Student: How does a small helical protein grip a surface where greasy side chains sit among charges and exposed backbone? The target is the DUF4258 domain-containing protein from Chromatiaceae, and the binder has 92 residues.

Target: MSSHAEEEMLDDNLERKDIENAILKGKIDKKMAHDERGTRYRIEGPVRDGRLIHVICRFRENSNLIIITVYAL

Starting binder: SEELEDLLEDVQDIVVEFIEDPSNPEDFKTMIKTAAKRLKEEAEEEGEEEQKEMRAELMFIRLKIKVALQKLPGKAKSALKEALKIVEKLLQ

Folding the sequences together gives this model.
Amino acid sequence: MSSHAEEEMLDDNLERKDIENAILKGKIDKKMAHDERGTRYRIEGPVRDGRLIHVICRFRENSNLIIITVYAL
Amino acid sequence: SEELEDLLEDVQDIVVEFIEDPSNPEDFKTMIKTAAKRLKEEAEEEGEEEQKEMRAELMFIRLKIKVALQKLPGKAKSALKEALKIVEKLLQ
């Protein structure tokens, strides 16, 4: 997880458990332009306090999620 | 294709619903096996771009299962491990 994503989580009062909840209950809702690092995806999902969040990420072949940024709506 | 997207949504919905209510692991295993078989058959008719997008969705479903395995106990965990094997085979 990038230091930028960690700063955004603090700003929006989000924890790792919030990201996990959004993964469990969310969906990929946007495929974004790719660069040399691969296609980016947006996951939209709920967190425990009722907000929706976006997770901007890439998937690695070994199933690791690379989180680029996270923000609440 | 619309059929591929519908089948992917079905697989995802089956997994999400079981994670929220793991009361019937045998039904879950049957539903996931049936949906995966249909998905494999439909995917064999698709081009490379559709298969690439299917892989992204399957990797997301695999991630959901892996996160759920850390949270669910007992028979639910066993059923999720079986679903994980099925999804990983689709990704091969």
């Amino acid at each position: 997880m990038s230091s930028h994503a960690e700063e955004e989580m603090l700003d929006d009062n989000l924890e790792r458990k919030d990201i996990e909840n959004a993964i469990l209950k969310g969906k990929i809702d946007k495929k974004m332009a790719h660069d040399e690092r691969g296609t980016r995806y947006r996951i939209e999902g709920p967190v425990r306090d009722g907000r929706l969040i976006h997770v901007i990420c890439r998937f690695r072949e070994n199933s690791n999620l690379i989180i680029i940024t996270v923000y609440a709506l | 294709s619309e059929e591929l997207e519908d089948l992917l949504e079905d697989v995802q919905d089956i997994v999400v619903e079981f994670i929220e209510d793991p009361s019937n692991p045998e039904d879950f295993k049957t539903m996931i096996k049936t949906a995966a078989k249909r998905l494999k058959e439909e995917a064999e008719e698709e081009g490379e771009e559709e298969q690439k997008e299917m892989r992204a969705e399957l990797m997301f479903i695999r991630l959901k299962i892996k996160v759920a395995l850390q949270k669910l106990p007992g028979k639910a965990k066993s059923a999720l491990k079986e679903a994980l094997k099925i999804v990983e085979k689709l990704l091969q």

Tutor: It has to cover the nonpolar parts while giving polar groups something in return for the water they lose. The site spans a helix, strands and loops, which the binder meets mainly with its third helix. All structures and outcomes here are computed predictions, with no binding measured in an assay. Each candidate is compared with the baseline, the best design so far.

Student: Take the replacements K52Q and K71Y, in helix 3. K52 grazes target T39, while K71 forms a salt bridge with target E20 and rests against target L24.

Tutor: The candidate ranks about the same, so the baseline stays. Q52 has no steady partner, Y71 hydrogen-bonds to target E20, and binder R62 gains a hydrogen bond to target S63. One polar contact may be standing in for another.

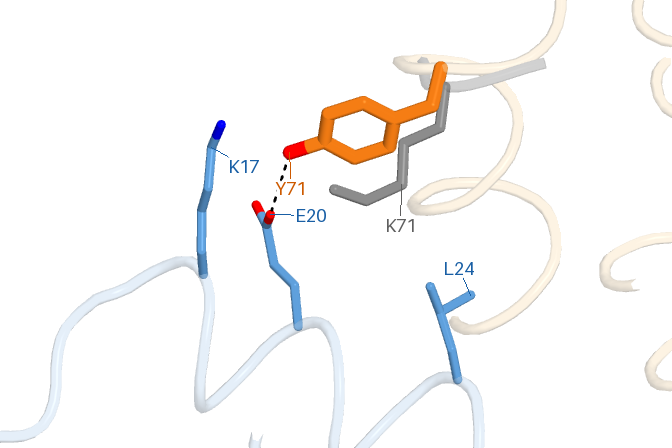
K71Y is shown near target K17, E20 and L24, with the old side chain gray, the new one orange and target residues blue. Only one of the repeated predictions is pictured each time, with dashes for its possible hydrogen bonds; the text counts only contacts that most of the models share.

Student: What about A56V? That helix 3 alanine lies against target Y41.

Tutor: It is predicted to strengthen binding and joins the baseline. Valine keeps Y41 and also reaches target F59, so its extra methyl groups probably fill space beside these aromatic rings.

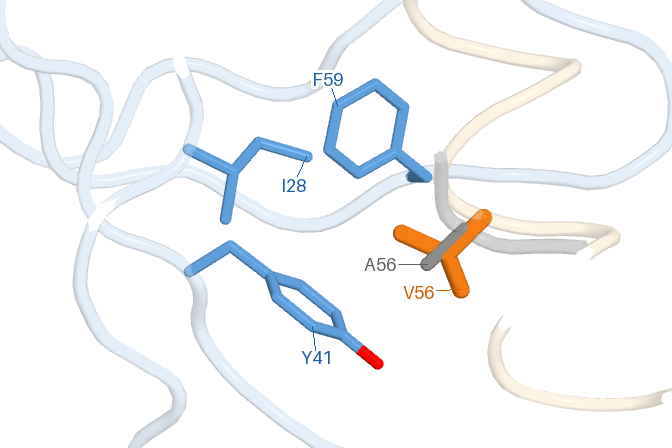
A56V is shown with target I28, Y41 and F59.

Student: Suppose we combine E20I and F60H. Binder E20, in helix 1, brushes target K25. F60, in helix 3, nestles among target I23, G26, K27, I28, I43 and F59.

Tutor: That ranks far worse and is dropped. I20 has no stable contact. H60 keeps most neighbors and hydrogen-bonds to the backbone of target I23, but loses G26, and binder K64 and V67 lose packing against the target helix. A polar ring probably suits this greasy pocket poorly, though E20I may contribute.

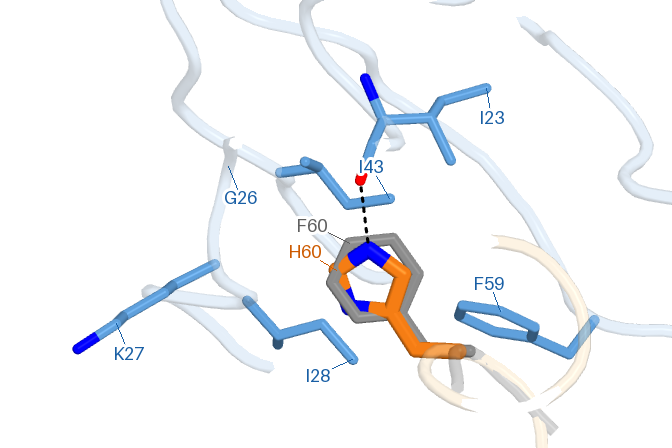
F60H is shown amid target I23, G26, K27, I28, I43 and F59.

Student: And I19V with V67I? I19, in helix 1, touches target L24, and V67, in helix 3, touches target E20 and L24.

Tutor: The pair comes out ahead in the prediction, and both carry forward. V19 keeps L24, while I67 adds target I23. Binder D13 gains a salt bridge to target K27, although K71 loses its bridge and K64 its packing against I23. A snugger nonpolar fit on the target helix is plausible, but neither replacement can be credited alone.

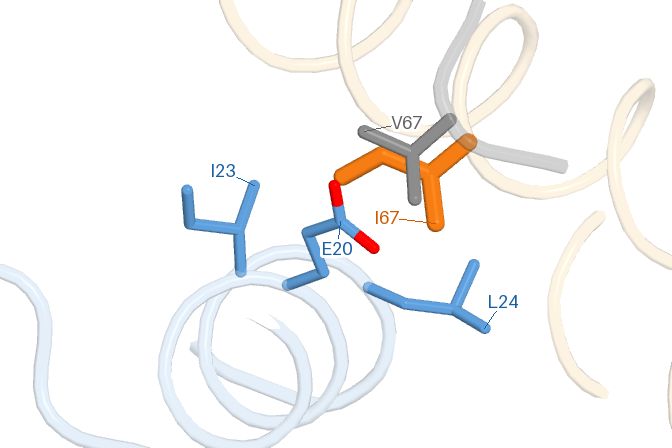
V67I is shown beside target E20, I23 and L24.

Student: How does D13G fare, given that helix 1 salt bridge to target K27?

Tutor: The prediction hardly moves, and D13 stays. Glycine makes no steady contact, so the bridge seems dispensable, perhaps because water competes well for such charges.

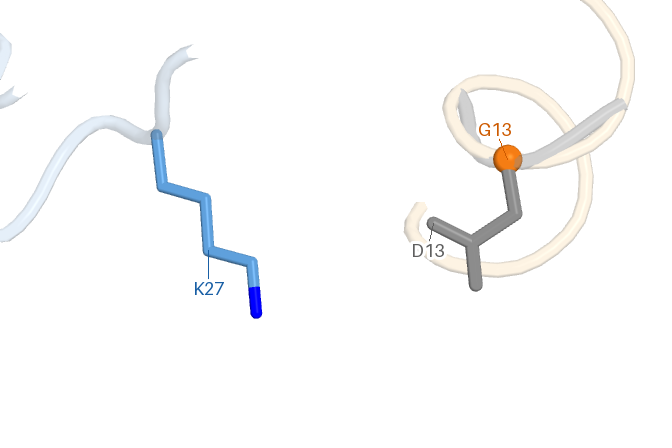
D13G is shown with target K27.

Student: Consider R55Q with F60M. R55, in helix 3, forms a salt bridge with target E61, and F60 occupies the pocket around target I28.

Tutor: This is expected to be a weaker binder, so neither is kept. Q55 has no steady partner. M60 still meets target I23, I28, I43 and F59, but not G26 or K27. The bridge from binder D13 also goes, as does binder M59's contact with target E61. A flexible chain may fill the pocket less fully than a flat ring, though the two effects are not separated.

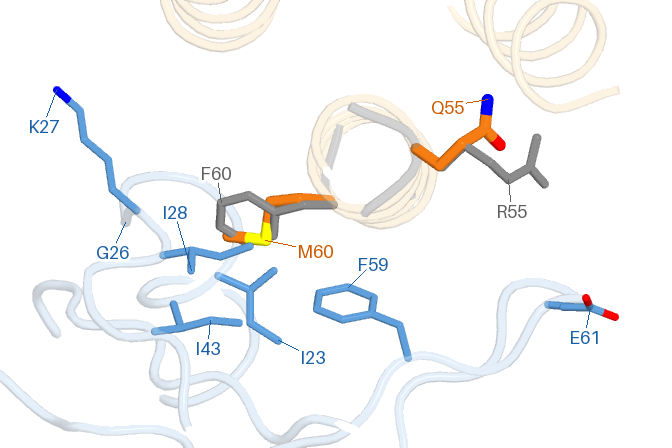
F60M and R55Q are shown with target I23, G26, K27, I28, I43, F59 and E61.

Student: What if F60K alone replaces the ring in that pocket?

Tutor: It falls far behind in the prediction and is discarded. The binder has no reliable placement, so there are no new contacts to interpret. Burying a charge among nonpolar residues is the likely cost.

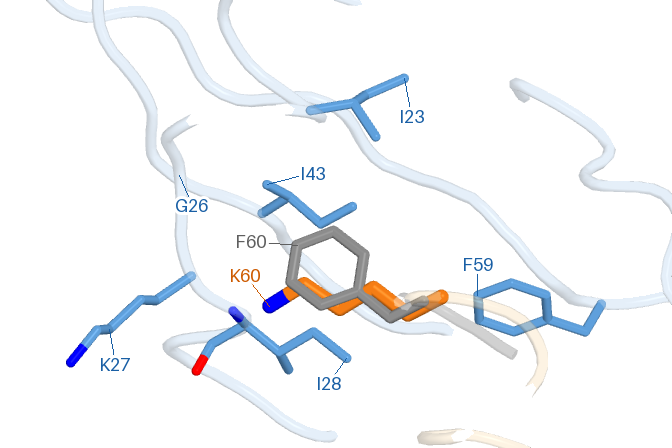
F60K is shown with target I23, G26, K27, I28, I43 and F59.

Student: How about K64R? This helix 3 lysine hydrogen-bonds to the backbone of target I23, L24 and G26, and leans on L24.

Tutor: It is predicted to weaken binding greatly, so lysine stays. Arginine keeps the same contacts, while binder D13 loses its bridge and binder R62 its bond to the backbone of target E61. That hardly explains so large a drop. Perhaps lysine's compact ammonium group fits the carbonyls at the end of the target helix better than a broad guanidinium.

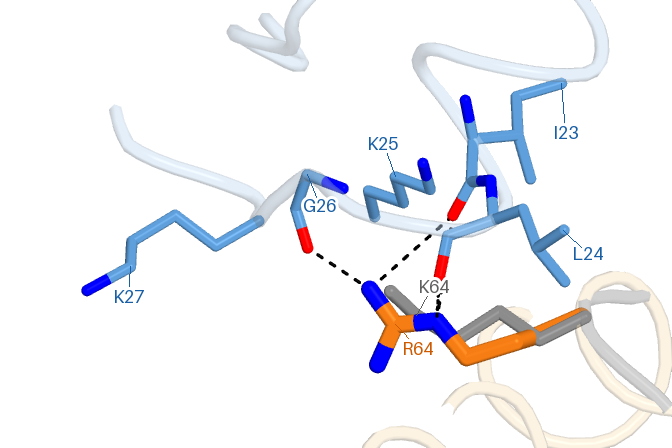
K64R is shown against target I23, L24, K25, G26 and K27.

Student: Now take V16Q and I67F. V16, in helix 1, rests against target K25, and I67 against target E20, I23 and L24.

Tutor: Together they rank worse and are set aside. Q16 still touches K25, while F67 keeps E20 and I23 but loses L24. The ring may fit this helical surface awkwardly, or the polar glutamine may be responsible.

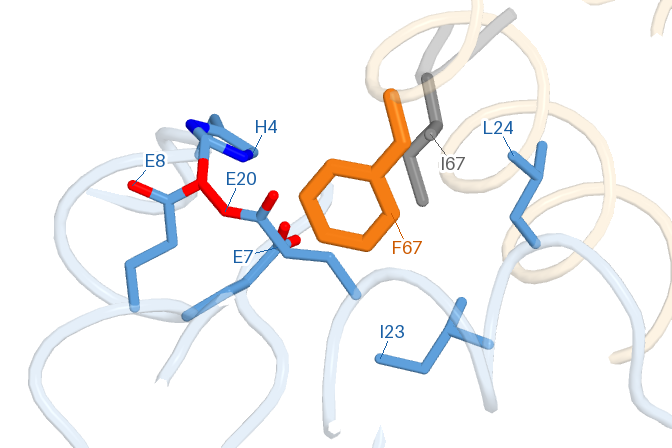
I67F is shown with target H4, E7, E8, E20, I23 and L24.

Student: What happens with F60Q and R62Y? F60 sits in its pocket, and R62, also in helix 3, hydrogen-bonds to the backbone of target E61.

Tutor: The candidate is expected to be a much weaker binder and is not kept. Q60 bonds to the backbone of target G26 but packs only against I28. Y62 and binder M59 touch target S63, while R55 and M59 lose target E61. Poor pocket filling would fit the other replacements at 60, although losing the arginine could matter too.

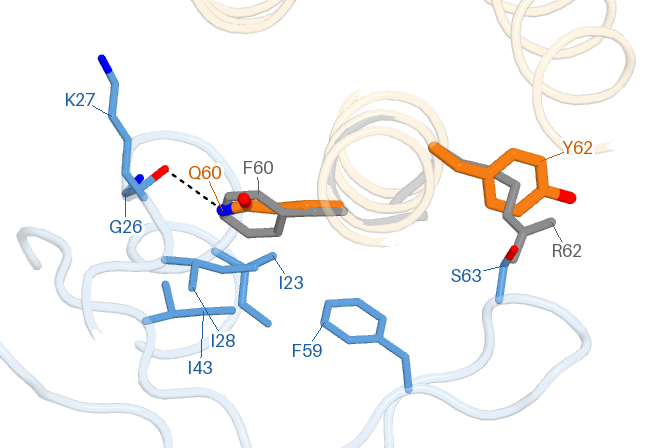
F60Q and R62Y are shown with target I23, G26, K27, I28, I43, F59 and S63.

Student: And V16Q with V56A? V16 contacts target K25, and V56 contacts target Y41 and F59.

Tutor: They are expected to hurt, so both valines remain. The new residues keep those neighbors, binder Q12 gains target K27, and binder K71 loses target L24. Alanine probably fills the space less well, consistent with the earlier A56V result. However, V16Q appears in both this candidate and the I67F one, and could contribute to both declines.

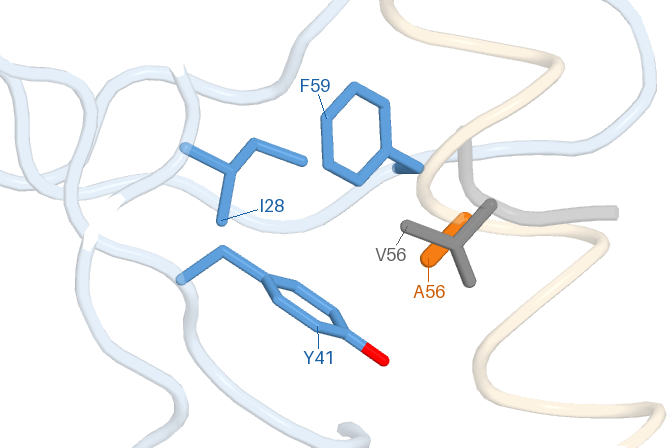
V56A is shown beside target I28, Y41 and F59.

Student: What does E57V do? That helix 3 glutamate only skims target I28.

Tutor: It leaves predicted binding essentially unchanged and is not adopted. Valine finds no lasting contact, suggesting that a greasy group offers little where it cannot reach the target.

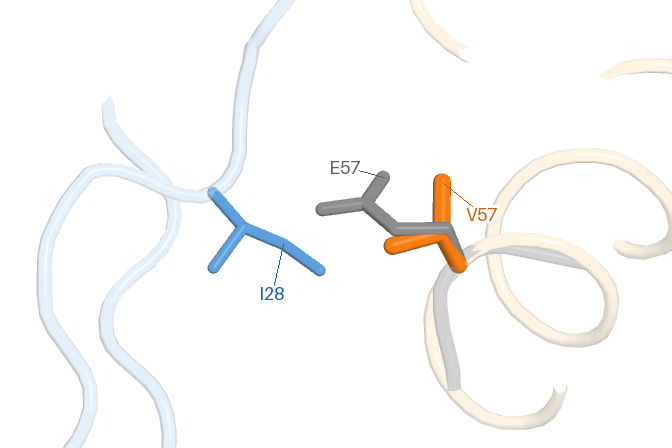
E57V is shown near target I28.

Student: Consider L63Q, in helix 3, where leucine lies against target I23 and L65.

Tutor: This ranks better and becomes the baseline. Glutamine keeps both contacts, adds target N64 and hydrogen-bonds to the backbone of L65. Binder R62 gains backbone bonds to target R60 and S63, and binder M59 reaches target R60. Glutamine's carbon chain apparently preserves the packing while its amide pairs with the loop.

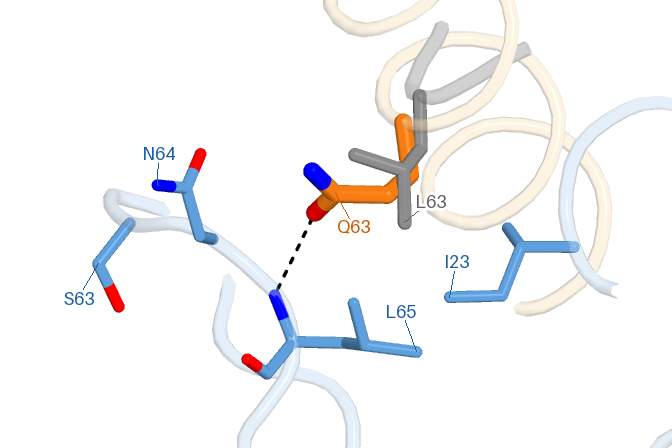
L63Q is shown with target I23, S63, N64 and L65.

Student: What about R62S? The arginine now bonds to the backbone of target R60, E61 and S63.

Tutor: It comes out behind in the prediction, so arginine stays. Serine only grazes target S63. Binder Q63 gains a backbone bond to S63 but loses its bond to L65 and its packing against I23, and binder M59 loses target R60. Arginine's reach and multiple donors probably hold this loop against the binder.

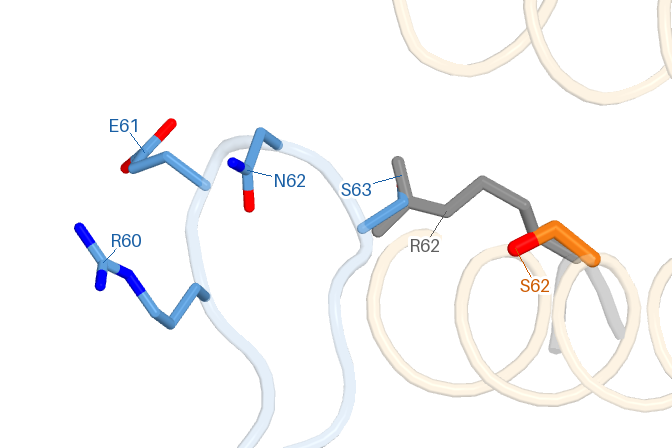
R62S is shown beside target R60, E61, N62 and S63.

Student: And E53N, in helix 3? The glutamate starts out bridged to target K31 but only brushes it in this baseline.

Tutor: The ranking is much the same, and the baseline holds. Asparagine has no steady contact, and there seems to be little here to lose.

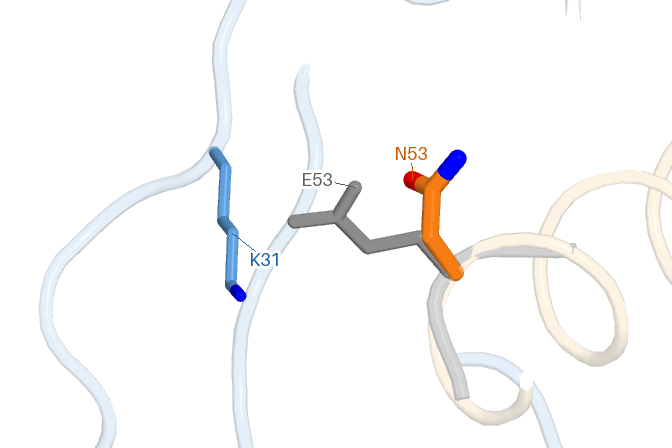
E53N is shown near target K31.

Student: Suppose E20D accompanies E53M. These binder glutamates lightly touch target K25 and K31, respectively.

Tutor: Predicted binding stays about level, and neither is kept. D20 forms a salt bridge with K25, while M53 has no regular partner. As with D13, a peripheral bridge appears to be worth little.

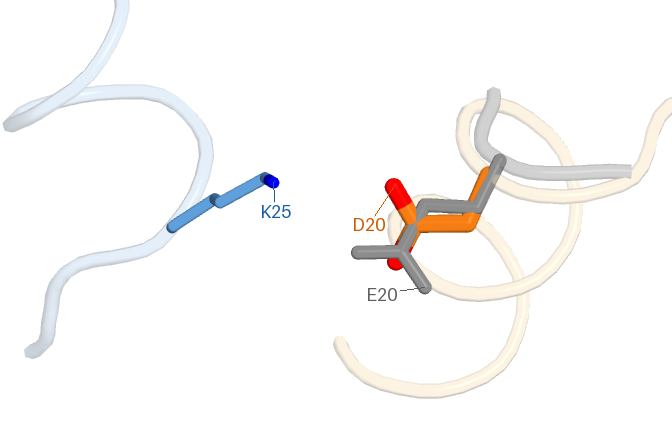
E20D is shown with target K25.

Student: How do R55S and K66Y fare? Both sit in helix 3, with R55 bridging to target E61 and K66 hydrogen-bonding to target N64.

Tutor: They come out roughly even in the prediction, so the baseline stands. S55 loses the bridge, Y66 lies against N64, and binder Q63 gains a hydrogen bond to N64. Unless the changes offset each other, the bridge is expendable, which points toward F60M as the cause of the earlier decline with R55Q.

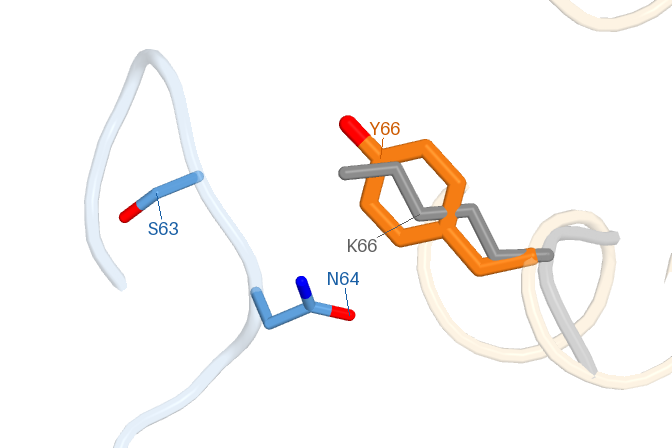
K66Y is shown beside target S63 and N64.

Student: What about L91I, in helix 4, where leucine makes slight contact with target E61?

Tutor: It ranks no differently to speak of, and leucine stays. Isoleucine is just as marginal against E61, and binder V16 loses target K25. Position 91 is probably too peripheral for this change of shape to matter.

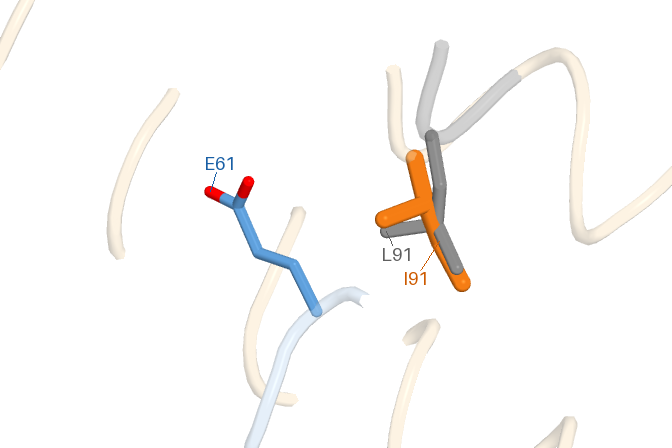
L91I is shown near target E61.

Student: Which design is best overall?

Tutor: The one carrying I19V, A56V, L63Q and V67I. It ranks far better than the start, and its interface is predicted with confidence.

Final binder: SEELEDLLEDVQDIVVEFVEDPSNPEDFKTMIKTAAKRLKEEAEEEGEEEQKEMRVELMFIRQKIKIALQKLPGKAKSALKEALKIVEKLLQ

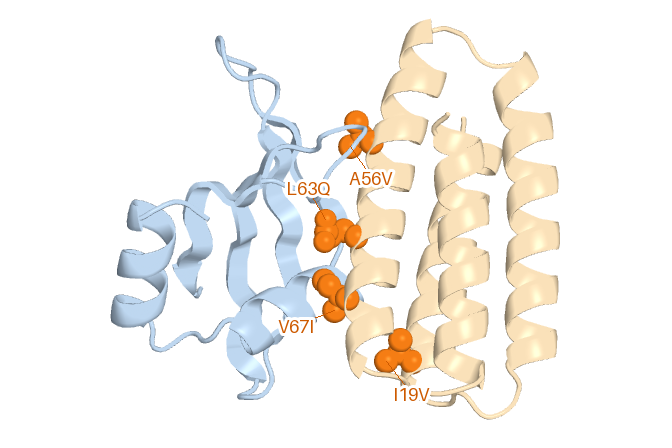
The final complex shows the target in pale blue, the binder in pale orange and side chains that differ from the start as orange spheres.

Student: So what does this target want from a binder?

Tutor: The predictions favor an interface carried by helix 3. They favor phenylalanine at 60, in the pocket lined by target I23, I28, I43 and F59, and valine at 56 against target Y41 and F59. Isoleucine at 67 and valine at 19 are favored as a pair on the target helix.

The favored polar contacts go to the target's backbone: lysine at 64 for I23, L24 and G26, with arginine at 62 and glutamine at 63 for the loop from R60 to L65. Peripheral salt bridges seem to count for little.

The predictions argue against polar or charged residues at 60, and probably methionine too. They also disfavor arginine at 64 and shortening 62 to serine. Glutamine at 16 and phenylalanine at 67 are suspect, though neither is tested alone.